Interviewer: The target is single-stranded DNA-binding protein: MALFSVNYEAAEQFSSIEDGTYEVVVAQAEQSASQSGTDFLDIRLKIRDDFQQKFRNNLIFDKVWINKQTLQYPEWALQRYSKAVKIPEGVEVNTIEQFLGLITGKTLKVTVKNEQSEYNGKTYDNLNIKKMEQSELPAYSGTVSSGPAQTKDDNLDLPF

The starting minibinder is: SREAIEEMADELYDKMGTISNLLDELLELEGMEGDEEYEELVDGALDFIQILNQNIDEKSAGPEDDMRDFYNRMMIFFYKLRARIEKYLRENR

The two are predicted to dock like this:
Amino acid sequence: MALFSVNYEAAEQFSSIEDGTYEVVVAQAEQSASQSGTDFLDIRLKIRDDFQQKFRNNLIFDKVWINKQTLQYPEWALQRYSKAVKIPEGVEVNTIEQFLGLITGKTLKVTVKNEQSEYNGKTYDNLNIKKMEQSELPAYSGTVSSGPAQTKDDNLDLPF
Amino acid sequence: SREAIEEMADELYDKMGTISNLLDELLELEGMEGDEEYEELVDGALDFIQILNQNIDEKSAGPEDDMRDFYNRMMIFFYKLRARIEKYLRENR
């Protein structure tokens, strides 16, 4: 029996995520700060591995920077996460720690697009989150992980 | 200099806060689904924020000339975007 067959598509799990709509789980949601000391929420969305999807286990990163004028995280960002992960209408969220706890391990559906934006003669290439929607799938049954965006097929844990 | 890069970054973080405040105000308007100008302004605010989210750390870690070019371009974007959103809010509140 061969150890494995070479499969270029399996190796593409280390490639850039393509445009599309993905079912994700909030694998990590933590407060952090840049090297200059500006606070942000470090949110890592893992493409769920418990249903058939391309790029399973890859991470989509989202940073939610503190609003330096209000010294609070922007309401638009907190509200769109809250709705997408199905925090019930009318629930009061009193602290950012509570918010992060409420969304961690929850699922949502995100639509992403690799966009080339051009402003004043300069082009920017970004993976943009275009939509956050409520998940259409059952609750996540796998293990949340803060690991980097990769998967080498769980049955192929090899030393090379 | 390092101080100049940090000052430019601090100002961009500040302007991101201004756009976030305006986006909050836009999203509080009701019944705006399907209004093309509304959707364009919401998308523009998100674009401004997402460009900053994805580039400001890299530009801040790089040469001052690259950071200054990024800063100048984003400030032009900021002022055009802010003016459009503020006008829209005055006309539709």

All structures and outcomes here are computed, not measured.

Where does D57V stand relative to the starting design in predicted binding?

Designer: About level. Binder D57 forms a salt bridge with target K63 and rests against W65. Valine keeps only the W65 contact, so the bridge seems dispensable here. The starting design remains the parent.

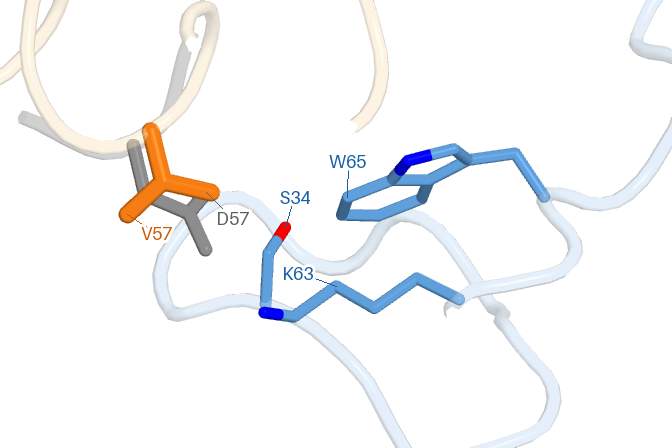
D57V beside target K63 and W65, with the old side chain gray, the new one orange and target residues blue. In every panel, a dashed line is a polar contact in that particular model; a bond that most other predictions lack is treated as absent in the text.

Interviewer: With L23V, would the modelled complex be more or less stable?

Designer: About equally stable, so the parent stays. Both leucine and valine lie against target W76, suggesting that a shorter hydrophobic side chain suffices.

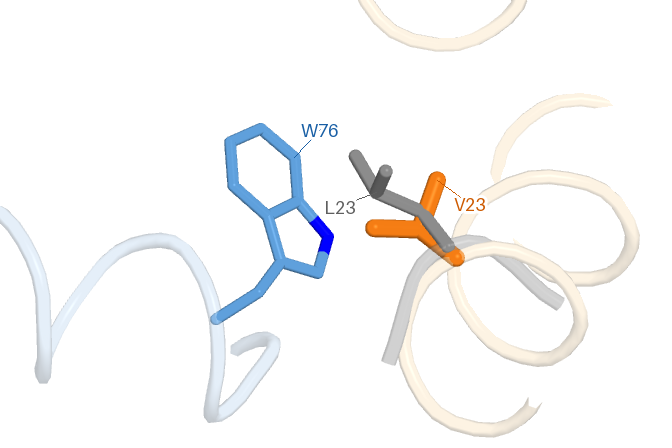
L23V beside target W76.

Interviewer: How do the predictions sort D24Y: stronger binder, weaker binder or no change?

Designer: Weaker binder, so it is dropped. Binder D24 touches target W76 and hydrogen-bonds to its backbone. The variant cannot be placed reliably, so crowding by the tyrosine ring is only a guess.

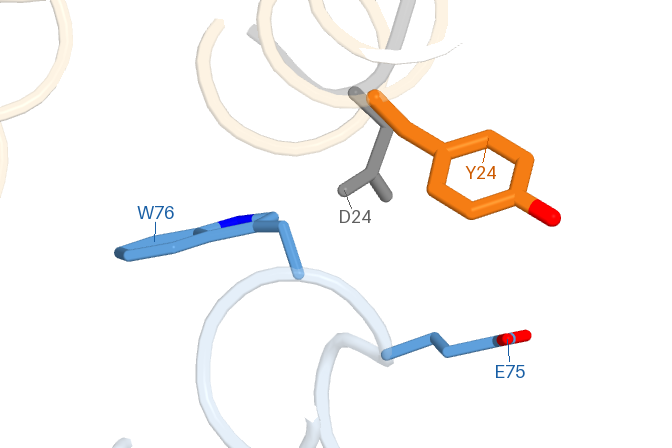
D24Y beside target E75 and W76.

Interviewer: Is Y13V predicted to bind more strongly than the parent?

Designer: No, equivalently, and it is not kept. Binder Y13 contacts target T38, W65 and K68, whereas valine reaches only K68. Binder S20 gains contact with target P74, which may compensate.

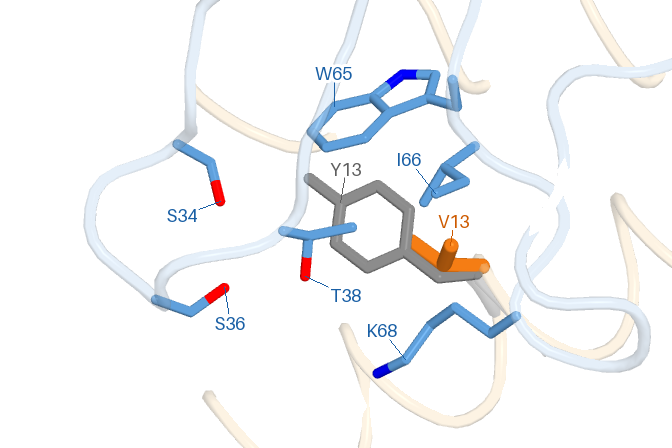
Y13V beside target T38, W65 and K68.

Interviewer: Where does N21S stand in predicted binding?

Designer: Level with the parent, which stays. Binder N21 hydrogen-bonds to target N67 and Q69. The shorter serine retains only the N67 bond, so the other appears to add little.

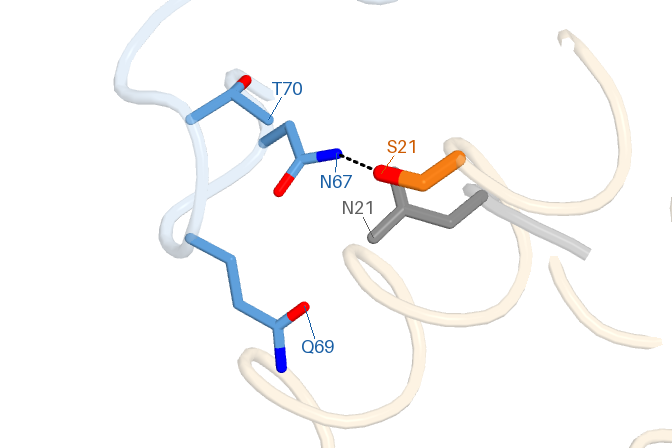
N21S beside target N67 and Q69.

Interviewer: Would R73L make the computed complex more or less stable?

Designer: Far more stable, and it becomes the parent. On the binder's third helix, R73 hydrogen-bonds to the backbone of target N120 and lies against K122, another positive residue. Leucine instead meets target Y119 and Y124, while binder D66 gains a salt bridge with target K122. Removing the long, charged arginine plausibly lets this helix settle against the aromatic patch.

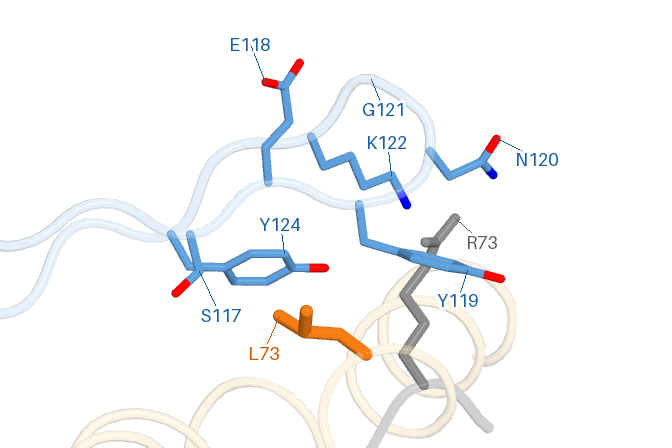
R73L beside target Y119, N120, K122 and Y124.

Interviewer: Sort I51L+L52Y by expected binding: stronger, weaker or unchanged.

Designer: Stronger, and both mutations carry forward. On the binder's second helix, I51 contacts target N126, while leucine only grazes S117, Y124 and N126. Binder L52 has no steady partner, but tyrosine reaches target W65, as binder Y13, N53 and D57 lose their packing there. Pairing aromatic rings may help, though neither mutation can be credited alone.

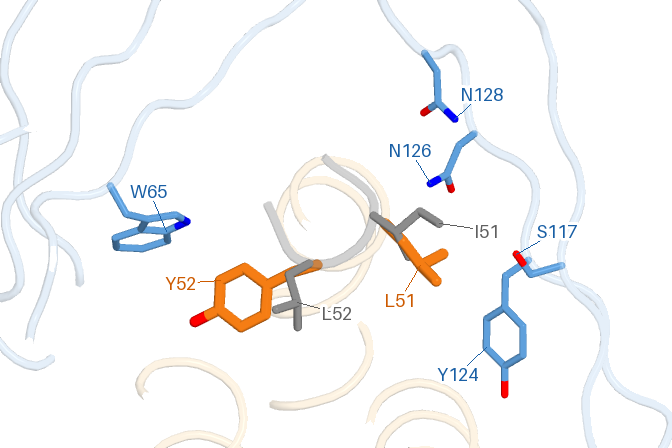
I51L+L52Y beside target W65, S117, Y124 and N126.

Interviewer: Is D57A a stronger predicted binder than the parent?

Designer: No, far weaker, so D57 stays. Alanine cannot form the salt bridge to target K63, and the variant has no dependable placement. Yet valine gives up that bridge harmlessly in the starting design. Its greater bulk or the different parent could matter; the contacts do not settle it.

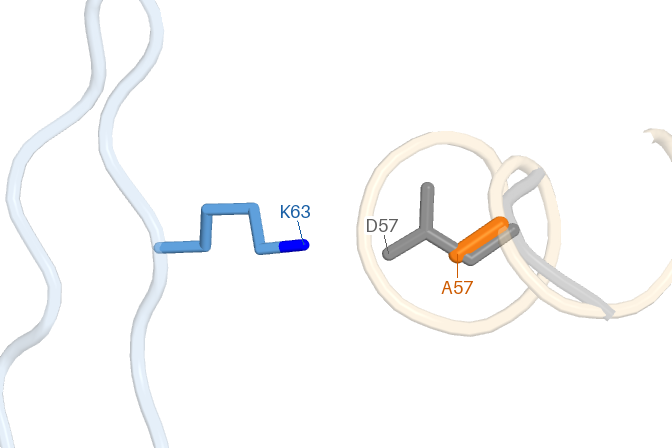
D57A laid onto the parent's pose, beside target K63.

Interviewer: Where do the predictions place Q54N relative to the parent?

Designer: Level, so it is set aside. Binder Q54 touches target N126 and hydrogen-bonds to the L127 backbone. The shorter amide bonds to N126 instead, apparently an even trade.

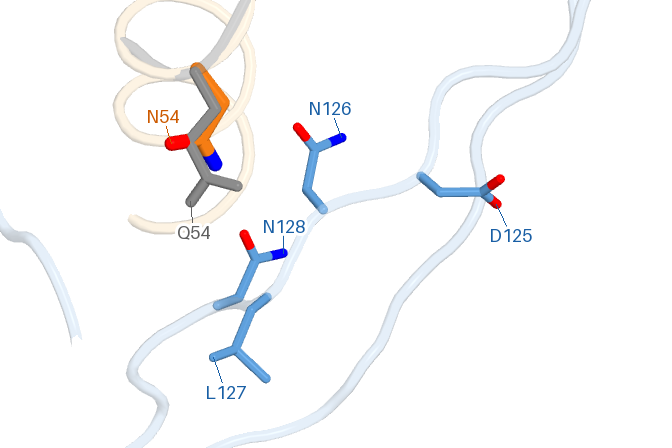
Q54N beside target N126 and L127.

Interviewer: If L51N went in, would the modelled complex be more or less stable?

Designer: About equally stable, and leucine stays. Its glancing contacts with target S117, Y124 and N126 give way to a hydrogen bond with N126. This position does not seem to require a hydrophobic residue.

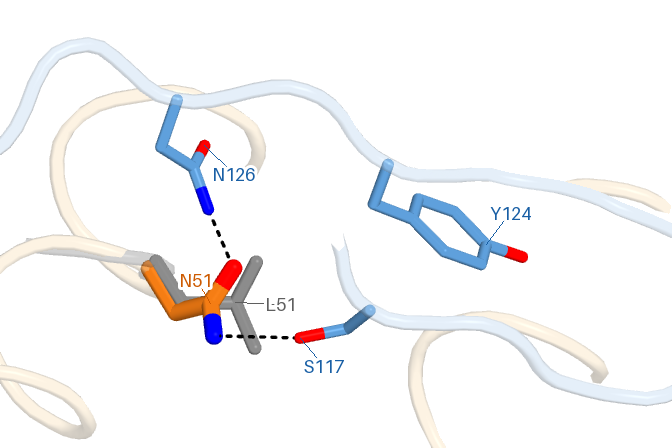
L51N beside target S117, Y124 and N126.

Interviewer: Which predicted bin fits D24Q: stronger, weaker or no change?

Designer: Stronger, making it the new parent. Binder D24 sits against target E75 and W76. Glutamine keeps the W76 contact and backbone hydrogen bond, and binder S20 gains a backbone hydrogen bond with that tryptophan. Removing negative charge near target E75 may help, provided the replacement fits, as a flexible amide apparently does and tyrosine may not.

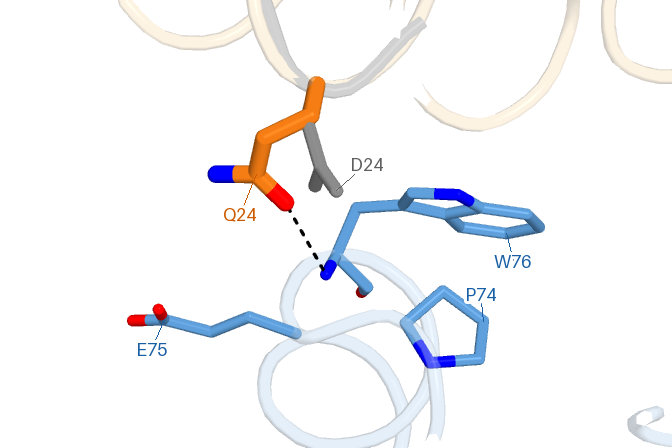
D24Q beside target P74, E75 and W76.

Interviewer: Is G17M expected to bind more strongly than the parent?

Designer: Yes, and it carries forward. On the binder's first helix, G17 offers only a backbone hydrogen bond to target N67. Methionine stretches across target W65, N67 and P74. Filling that space probably outweighs the hydrogen bonds that binder D14 and T18 lose with target Q69. Methionine also favors helices more than glycine does.

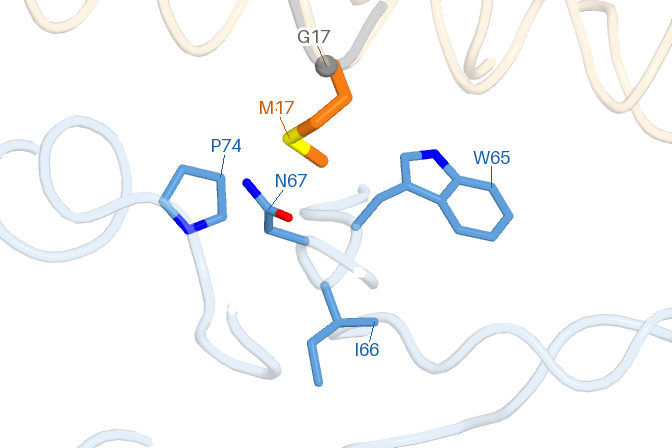
G17M beside target W65, N67 and P74.

Interviewer: Where does Q54N stand against this parent in computed binding?

Designer: Level again, so glutamine remains. Asparagine still trades the hydrogen bond to target L127's backbone for one to N126, suggesting that either amide serves.

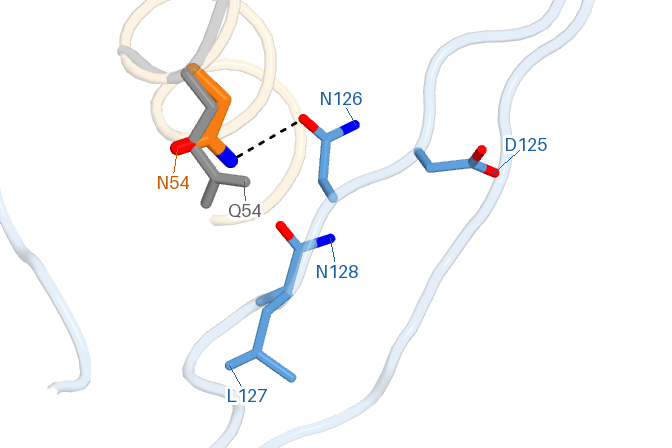
Q54N beside target D125, N126, L127 and N128.

Interviewer: Would N21D+L73S leave the predicted complex more or less stable?

Designer: About equally stable, and neither is kept. Binder position 21 only brushes target N67 either way. At binder position 73, serine loses leucine's contact with target S117 but still touches Y119 and Y124, adding hydrogen bonds to the Y119 backbone and Y124. Polar contacts may replace hydrophobic ones, though the pairing obscures each mutation's effect.

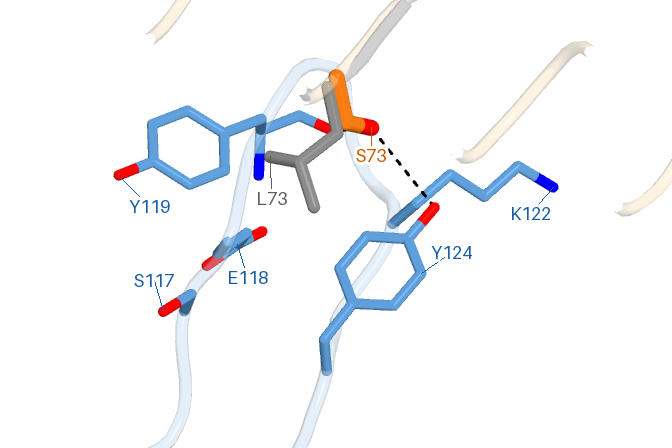
L73S beside target S117, Y119 and Y124.

Interviewer: Sort L73V by modelled binding: stronger, weaker or no change.

Designer: No change, so the parent stands. Valine keeps leucine's contacts with target Y119 and Y124 and loses S117. Being rid of arginine may matter more than having leucine itself.

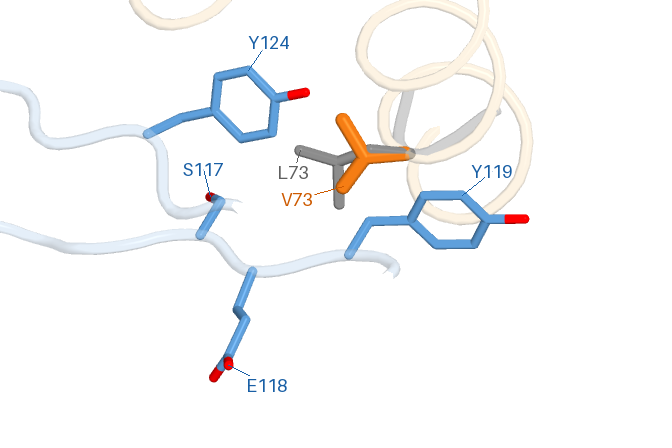
L73V beside target S117, Y119 and Y124.

Interviewer: Is Y13F a stronger predicted binder than the parent?

Designer: No, equivalent, and tyrosine stays. Binder Y13 hydrogen-bonds to the backbone of target I66 and K68. Phenylalanine lacks the hydroxyl but lies against target T38, W65 and K68, which may make up the difference.

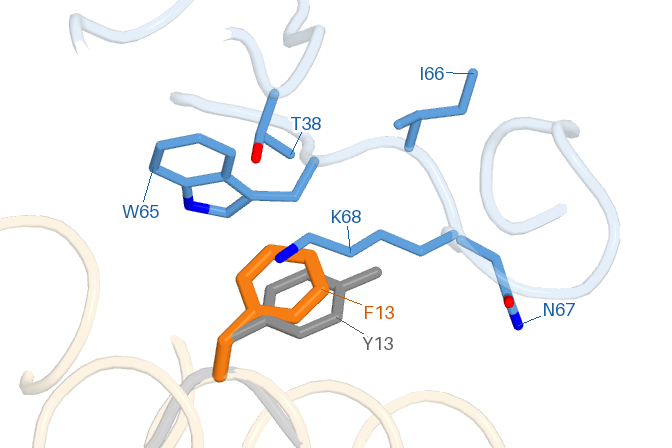
Y13F beside target T38, W65, I66 and K68.

Interviewer: Which design ranks best overall?

Designer: The one carrying G17M+D24Q+I51L+L52Y+R73L. It is predicted to bind far better than the start, with a confidently modelled interface.

Its sequence is: SREAIEEMADELYDKMMTISNLLQELLELEGMEGDEEYEELVDGALDFIQLYNQNIDEKSAGPEDDMRDFYNLMMIFFYKLRARIEKYLRENR

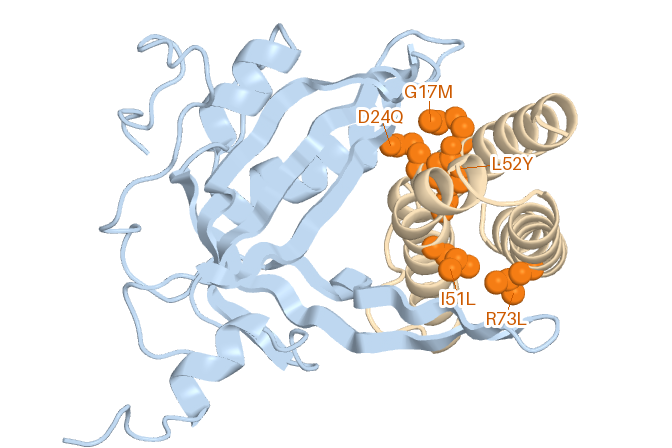
The final complex, with the target pale blue, the binder pale orange and side chains that differ from the start as orange spheres.

Interviewer: What does this target want from a binder?

Designer: The predictions favor covering its aromatic residues. Binder M16, M17 and Y52 meet target W65; binder L23, L27, L46 and I49 surround target W76; and binder F70, L73 and I76 cover the patch formed by target Y119 and Y124. Binder Q50, N53 and Q54 add hydrogen bonds to the target's backbone.

On the binder, they favor methionine over glycine at 17, a neutral amide at 24, and leucine or valine at 73. Leucine at 51 and tyrosine at 52 are favored as a pair, while positions 13, 21, 23, 51 and 54 tolerate the alternatives discussed. They argue against arginine at 73, tyrosine at 24 and alanine at 57, where aspartate pairs with target K63.